# Designing a nanobody against a Leptospira DUF6968 protein

The starting design is a nanobody set against a DUF6968 domain-containing protein from Leptospira santarosai. All structures and outcomes here come from computational prediction, and real binding may differ.

Target sequence, possibly a single domain: MTKAALTVENKTSVFYQITMKQKYTLGTVIAEREFLVEVLKNKYSFQIRIGKPKPHKDIEIGWYCPVQITVSDSKNIYTALGFDSMNAIQNAFAMIGELILTRLRKLDPDRLKFLEARHFGFPYFQKPEEVLREEFILISTLEKLDVQIEFSHIDS

Starting nanobody: EVQLVESGGGLVQPGGSLRLSCAASGRTFGLYIGGWYRQAPGKGRELVAGISGFSGSTGYADSVKGRFTISRDNAKNTLYLQMNSLRPEDTAVYYCAFGFPGQDMEDLDNVDYWGQGTLVTVSS

Here is the predicted structure of the unmutated complex.
Amino acid sequence: MTKAALTVENKTSVFYQITMKQKYTLGTVIAEREFLVEVLKNKYSFQIRIGKPKPHKDIEIGWYCPVQITVSDSKNIYTALGFDSMNAIQNAFAMIGELILTRLRKLDPDRLKFLEARHFGFPYFQKPEEVLREEFILISTLEKLDVQIEFSHIDS
Amino acid sequence: EVQLVESGGGLVQPGGSLRLSCAASGRTFGLYIGGWYRQAPGKGRELVAGISGFSGSTGYADSVKGRFTISRDNAKNTLYLQMNSLRPEDTAVYYCAFGFPGQDMEDLDNVDYWGQGTLVTVSS
Repeated sequence: MTKAALTVENKTSVFYQITMKQKYTLGTVIAEREFLVEVLKNKYSFQIRIGKPKPHKDIEIGWYCPVQITVSDSKNIYTALGFDSMNAIQNAFAMIGELILTRLRKLDPDRLKFLEARHFGFPYFQKPEEVLREEFILISTLEKLDVQIEFSHIDS
Repeated sequence: EVQLVESGGGLVQPGGSLRLSCAASGRTFGLYIGGWYRQAPGKGRELVAGISGFSGSTGYADSVKGRFTISRDNAKNTLYLQMNSLRPEDTAVYYCAFGFPGQDMEDLDNVDYWGQGTLVTVSS
């Protein structure tokens, strides 16, 4: 077999390799919020738009949930990955607070470089051990109470 | 409050190996893209290796592919670069970095967190 690829540019960027050629686009907007953040008497306008989760081109990666952040006139699209559409949405929400914080710091680094991490009314990323601990406590409690669960109660 | 501290740089002969480490503090980076960049004297800073936090997918610049290996330990919040078969042209200041997924980190303006850098010199 000839190596026809020798006549074609084989250059691939590091980022292209990481994304497996997936282009992240906002697509259908499923949620949005507009607000002002006032820090040190300066006001910054934000628009957050979350797109419908979509399967990733690489099935082993799973799903992506695009997030568009508009600060004044600057638009940027970020994404969260997840093993399914629900997980991708959860991860998107967990990242939004930090996205707001980092965009604010870039807007006025001299004034805002010591701005403490805040979530701006959004969820934050929980560590896996915190989630597992809460679930373990619940399961252990149910077992000690000898609670019986019937499938007829799950029908909804 | 976020700090990225690189270590492991130094002087090494051609054909040698070094392992760079980047200890991150101030937040966890498990969902972020981690990257190693380098800047040779008089040159622009370039992305040489990257790793997705969620999937573990990696990518390498053609100039280092097969010689460098990026990895991460999310429990230690640490990013690594194993550099083997080093060449004089690998001489540079190496920087670790993190960025939010979805933006092209070949564009340095899309990097959200930088380390201070560690010097690697490959010379006989």

Residues are numbered sequentially along each chain, without an antibody numbering scheme.

The nanobody's CDR3 spans the target's helices and a strand. Its Phe100 nestles among target Tyr78, Met95, Glu98, Leu99 and Thr102, while its Pro101 makes a backbone hydrogen bond with target Thr79. Further along the loop, Asp112 forms a salt bridge with target Lys106. CDR1 reaches target Asn91 and Phe125 through Leu31, and CDR2 covers target Leu81 through Phe54.

Each trial is compared with the current lead, initially this design. Substitutions are always in the nanobody.

## Trial 1

Problem: What does Glu106Asp, in CDR3, do to predicted binding?

Solution: Predicted affinity is about the same, so the current lead stays. Glu106 rests against target Ser13 and hydrogen-bonds to the backbone of target Val14. The shorter aspartate only grazes this stretch, but keeping the negative charge may be enough.

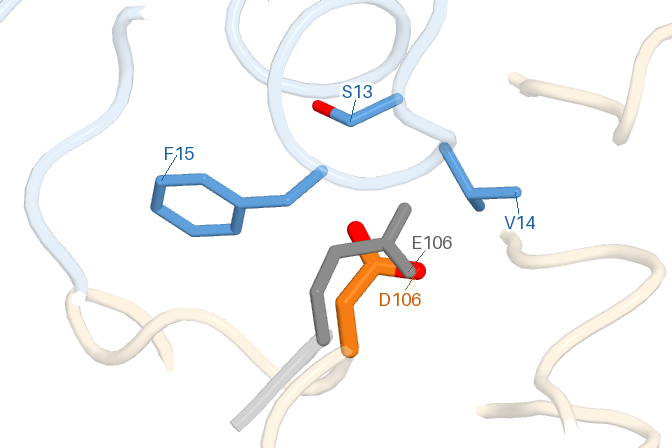
Glu106Asp beside target Ser13, Val14 and Phe15, with the old side chain gray, the new one orange and target residues blue. Throughout, dashed lines are the polar contacts of just the one model drawn; only those that persist from model to model count as bonds in the text.

## Trial 2

Problem: How does the CDR3 pair Gln103Val/Val111Ile fare?

Solution: It is predicted to bind far worse and is dropped. In the current lead, Gln103 touches target Asn76 and Tyr78 and hydrogen-bonds to the Ile77 backbone, while the backbone of nanobody Val111 bonds to target Lys106. The variant has no reliable placement, leaving the cause unresolved.

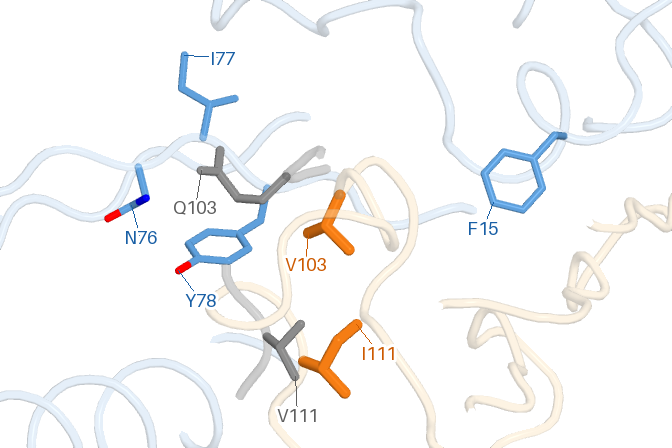
Gln103Val/Val111Ile, with target Phe15, Asn76, Ile77 and Tyr78.

## Trial 3

Problem: What happens with Ser52Leu/Gln103Val, in CDR2 and CDR3?

Solution: This design is predicted to bind better and becomes the current lead. Ser52 hardly reaches target Leu81, whereas leucine settles against both Leu81 and Ile61. Val103 gives up glutamine's hydrogen bond but stays against target Tyr78. Both side chains plausibly suit these nonpolar surfaces, though neither can take the credit alone.

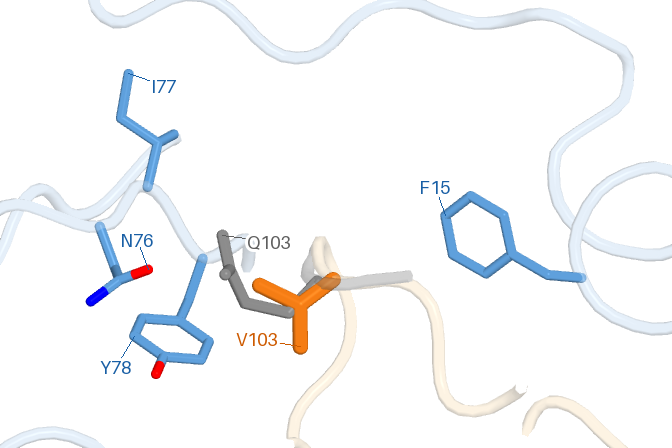
Gln103Val, with target Phe15, Asn76, Ile77 and Tyr78.

## Trial 4

Problem: Where does Gly50His/Phe100Leu, in CDR2 and CDR3, leave predicted affinity?

Solution: It is far lower, and the pair is discarded. No dependable binding position emerges. Gly50 lies near target Val14 and Ile18, where histidine may not fit, and leucine may underfill the space between target Tyr78 and Met95 that phenylalanine occupies.

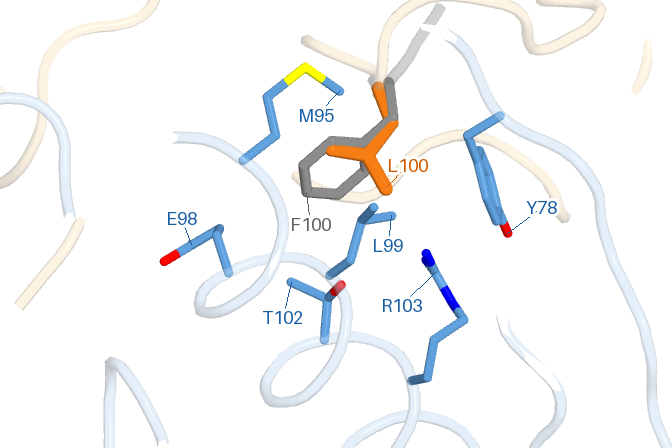
Phe100Leu, overlaid on the earlier design's pose, with target Tyr78, Met95, Glu98, Leu99, Thr102 and Arg103.

## Trial 5

Problem: What follows from Gly59Thr/Asp104Phe, in CDR2 and CDR3?

Solution: The variant is predicted to bind much worse and is set aside. Position 104 trades target Phe15 for Tyr78, while Thr59 only brushes target Ile18. The nanobody shifts, losing Phe100's contact with target Tyr78 and the backbone bonds to target Gln17 and Thr79. The new aromatic contact apparently cannot make up for these losses.

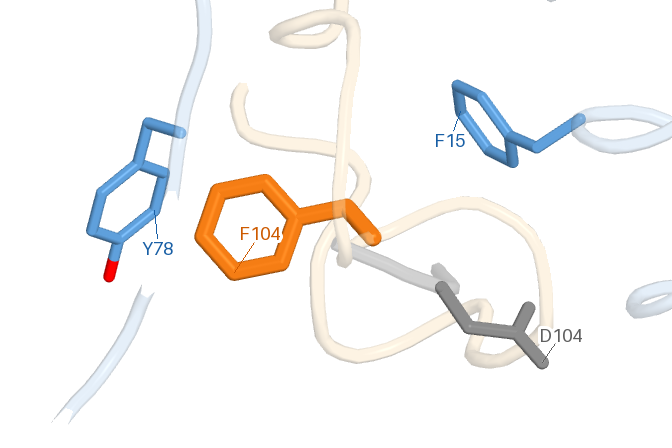
Asp104Phe, with target Phe15 and Tyr78.

## Trial 6

Problem: How does Ser57Glu/Val103Met, in CDR2 and CDR3, compare?

Solution: Predicted affinity is far lower, so the current lead stands. Ser57 skims target Ile18 and Val103 leans on target Tyr78, but the variant's placement is uncertain. A charge beside isoleucine could be costly, as could a longer side chain at 103.

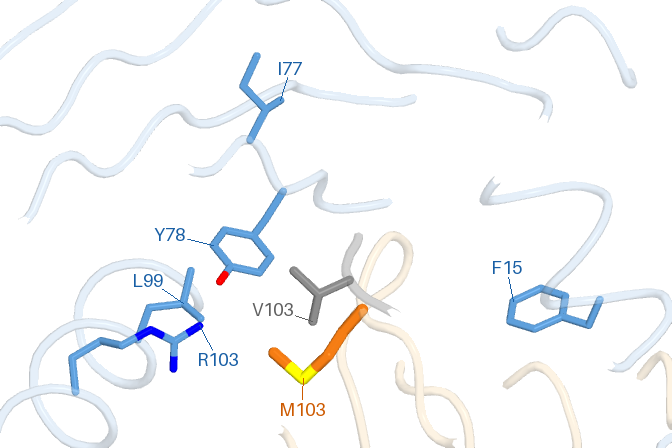
Val103Met, with target Phe15, Ile77, Tyr78, Leu99 and Arg103.

## Trial 7

Problem: What is the effect of Gly59Lys/Phe100Asp, in CDR2 and CDR3?

Solution: The pair is predicted to bind far worse and is not kept. It yields no trustworthy pose. Aspartate would put a negative charge beside target Glu98 in a largely nonpolar pocket, and lysine adds bulk where Gly59 approaches target Val14, Gln17 and Ile18. Either could contribute.

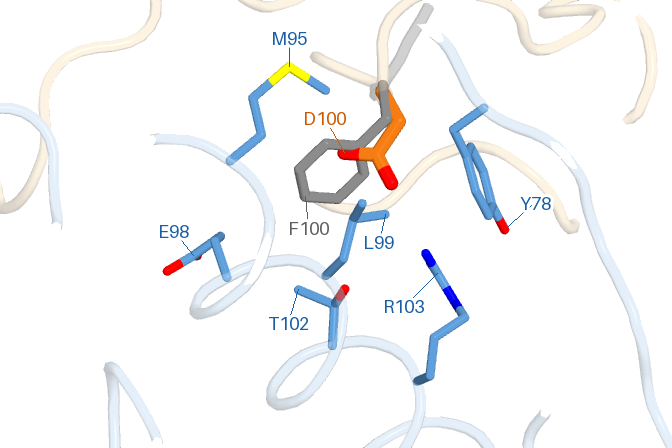
Phe100Asp, overlaid on the earlier design's pose, with target Tyr78, Met95, Glu98, Leu99, Thr102 and Arg103.

## Trial 8

Problem: And Gly59Asn/Phe100Val, at the same positions?

Solution: Predicted affinity is again much lower, and the current lead is unchanged. The arrangement of the complex is unclear. Valine is nonpolar but probably too small to span target Tyr78, Met95 and Leu99 as phenylalanine does. Since a glycine is replaced too, position 100 is not isolated.

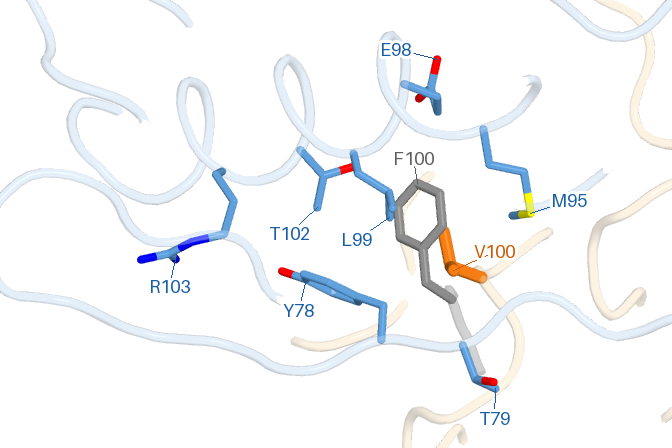
Phe100Val, with target Tyr78, Thr79, Met95, Glu98, Leu99, Thr102 and Arg103.

## Trial 9

Problem: What does Glu106Leu do in CDR3?

Solution: This variant is predicted to bind far worse and is rejected. Leucine cannot accept glutamate's hydrogen bond from the target Val14 backbone, and it moves to target Thr19. The pose shifts, and nanobody Tyr60 loses its bond to target Gln17. Given that aspartate is tolerated, this site seems to favor an acidic group.

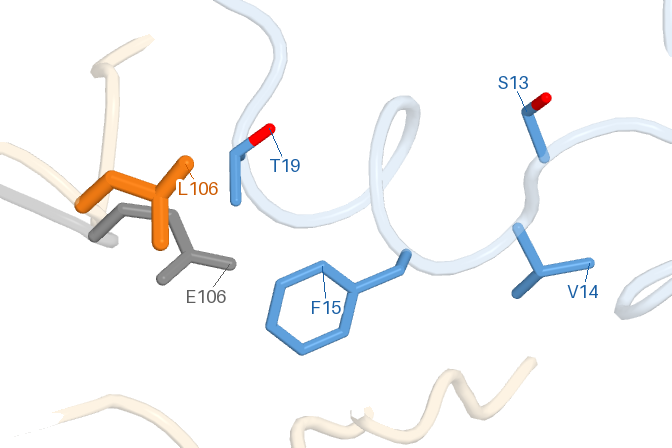
Glu106Leu, with target Ser13, Val14, Phe15 and Thr19.

## Trial 10

Problem: How does Gly50Ser/Asp112Tyr, in CDR2 and CDR3, turn out?

Solution: Predicted affinity falls sharply, and neither substitution is retained. In the current lead, Asp112 touches target Thr102 and forms salt bridges with target Arg103 and Lys106, which neutral tyrosine cannot do. Serine might also crowd target Val14 and Ile18. Without a credible pose, both explanations remain tentative.

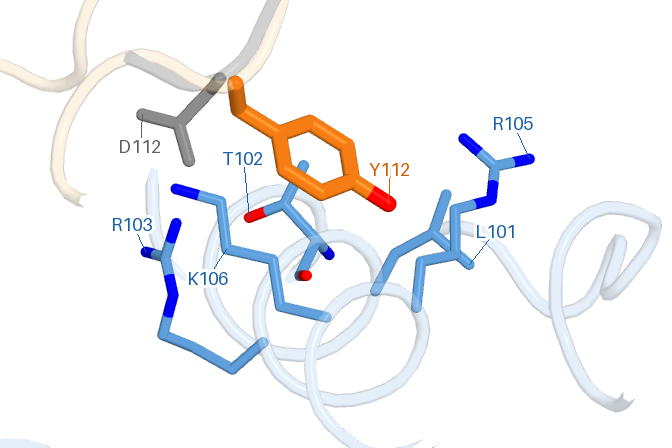
Asp112Tyr, overlaid on the earlier design's pose, with target Leu101, Thr102, Arg103, Arg105 and Lys106.

## Trial 11

Problem: What comes of Val103Thr, in CDR3?

Solution: It is predicted to bind worse, so valine stays. Threonine has a similar shape and still meets target Tyr78, but nanobody Tyr113 loses its packing against target Glu98 and Thr102. A methyl group may suit the Tyr78 ring better than a hydroxyl does.

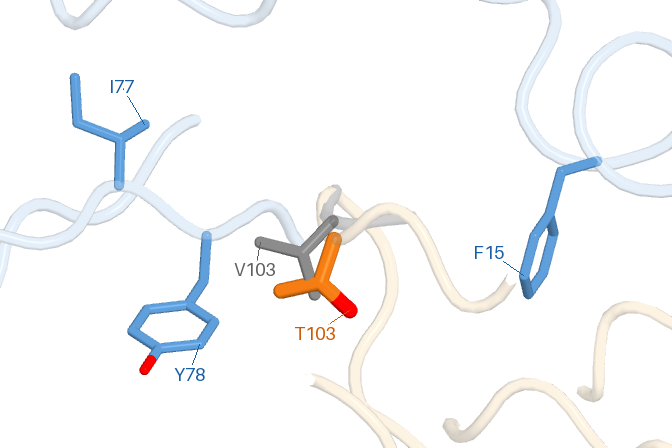
Val103Thr, with target Phe15, Ile77 and Tyr78.

## Trial 12

Problem: What does Leu31Phe/Gly50Glu, in CDR1 and CDR2, bring?

Solution: Predicted affinity is far lower, and the pair is dropped. The variant cannot be placed with confidence. Leu31 fits against target Asn91 and Phe125, where a ring might be too bulky. Glutamate would bring both size and charge close to target Val14 and Ile18.

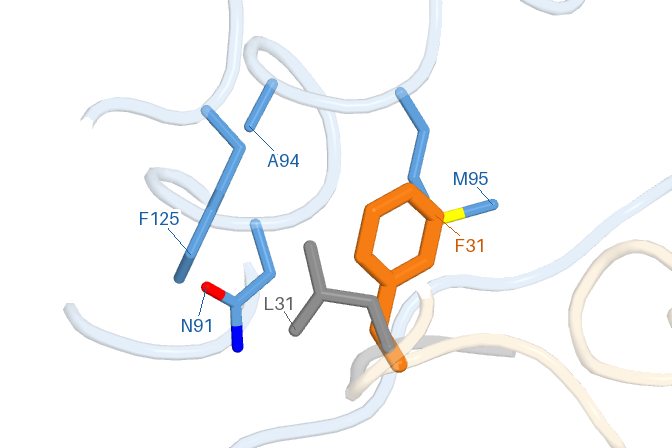
Leu31Phe, overlaid on the earlier design's pose, with target Asn91, Ala94, Met95 and Phe125.

## Trial 13

Problem: How does Asp104Ile, in CDR3, affect the design?

Solution: It is predicted to bind much worse, with no settled pose, and aspartate remains. Asp104 lies against target Phe15, which might seem to invite a nonpolar partner. Yet both nonpolar replacements tried here accompany large predicted losses, so aspartate may help shape the loop.

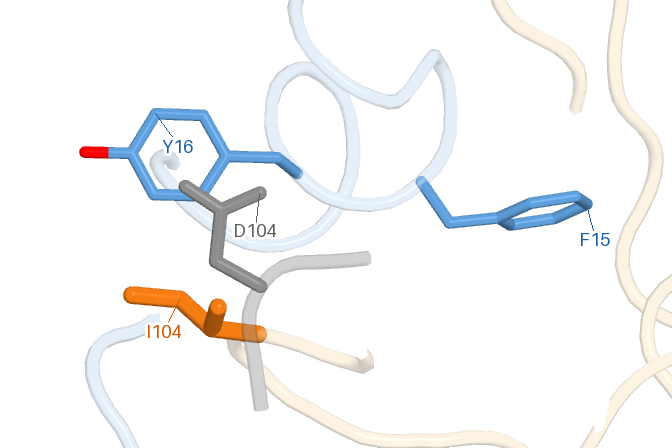
Asp104Ile, with target Phe15 and Tyr16.

## Trial 14

Problem: What is the result of Leu108Pro, in CDR3?

Solution: Predicted affinity is higher, making this the current lead. Neither residue touches the target consistently, so proline may act by restricting the loop's backbone. Elsewhere, nanobody Glu1 gains a salt bridge with target Arg105, Leu31 reaches target Ala94, and Arg27 moves its packing from target Glu98 to Tyr124. Some CDR3 packing against target Glu98 and Thr102 is lost.

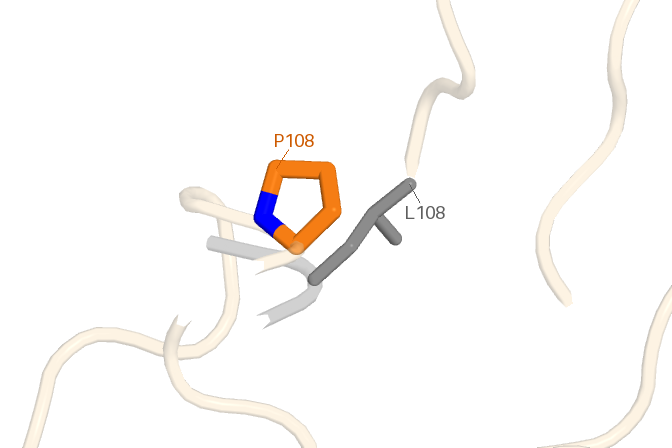
Leu108Pro, with no target residue near enough to draw.

## Trial 15

Problem: How does Gly30Asn/Glu106Asp, in CDR1 and CDR3, perform?

Solution: The pair is predicted to bind worse and is not carried forward. Asn30 reaches target Phe125, where glycine has no lasting contact. Asp106 keeps the bonds to the target Val14 and Phe15 backbone and adds one to Ser13. These gains may be outweighed as nanobody Glu1 loses target Arg105 and Leu31 loses target Met95.

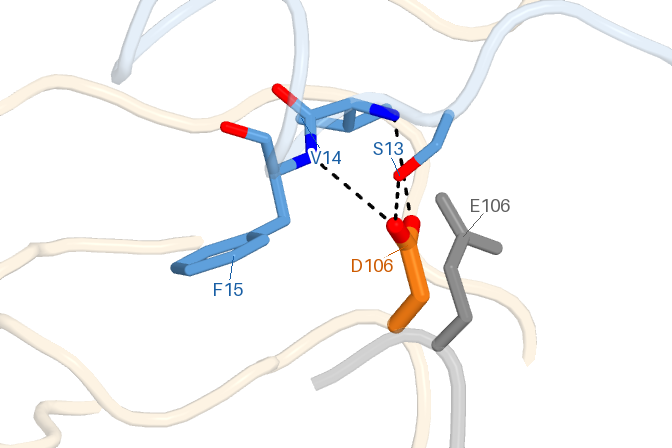
Glu106Asp, with target Ser13, Val14 and Phe15.

## Trial 16

Problem: What does Thr28Asp, in CDR1, do to predicted affinity?

Solution: It is far lower, so threonine stays. Aspartate keeps threonine's contact with target Phe125 and also touches Lys127. However, nanobody Glu1, Arg27 and Leu31 lose target Arg105, Tyr124 and Ala94, respectively. The charge may unsettle this edge, though the contacts hardly explain so large a drop.

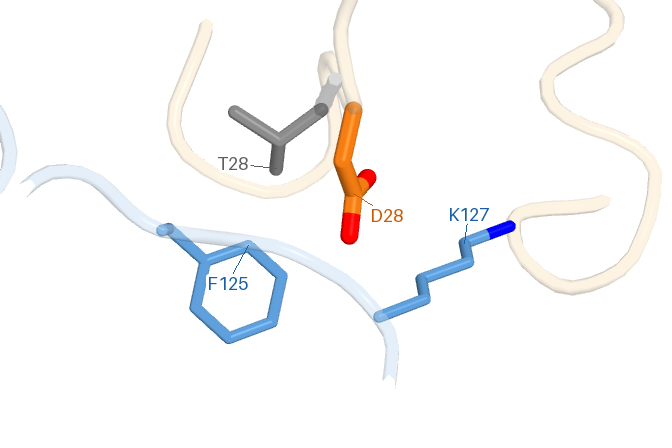
Thr28Asp, with target Phe125 and Lys127.

## Trial 17

Problem: What happens with Thr58Phe, in CDR2?

Solution: The variant is predicted to bind about as well, leaving the current lead in place. Both residues only skim target Gln17 and Ile18, so the ring seems to add little useful surface. Nanobody Phe54 loses contact with target Ile61 at no evident cost.

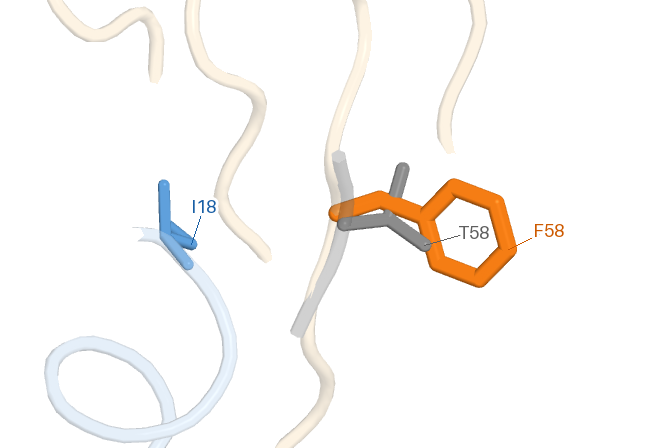
Thr58Phe, with target Ile18.

## The final design

The best design carries Ser52Leu/Gln103Val/Leu108Pro. It is predicted to bind far better than the start, with moderate confidence in the modelled interface.

Final nanobody: EVQLVESGGGLVQPGGSLRLSCAASGRTFGLYIGGWYRQAPGKGRELVAGILGFSGSTGYADSVKGRFTISRDNAKNTLYLQMNSLRPEDTAVYYCAFGFPGVDMEDPDNVDYWGQGTLVTVSS

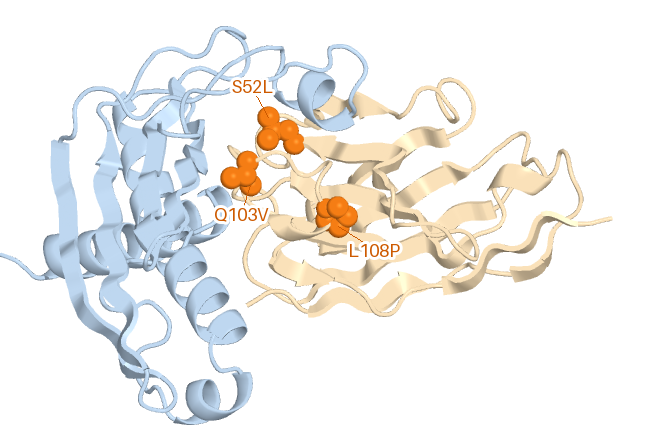
The final complex, with the target pale blue, the nanobody pale orange and side chains that differ from the start as orange spheres.

## What this target wants

The predictions favor a nonpolar center. Nanobody Phe100 fills the space among target Tyr78, Met95 and Leu99, Val103 rests on target Tyr78, and Leu52 and Phe54 cover target Leu81. Between the valine and the phenylalanine, Pro101 bonds to the target Thr79 backbone. In CDR1, Thr28 and Leu31 meet target Phe125.

Around this center, the predictions favor acidic nanobody side chains: Glu106 facing the target Val14 and Phe15 backbone, Asp112 paired with target Lys106, and Asp104 beside target Phe15. They also favor proline at nanobody position 108, probably for loop shape.

Substitutions that lower predicted affinity on their own are the clearest to avoid: isoleucine at 104, leucine at 106, threonine at 103 and aspartate at 28. Keeping Phe100, Gly50 and Gly59 also looks prudent. Every variant replacing one of them is predicted to bind far worse, although none changes that position alone.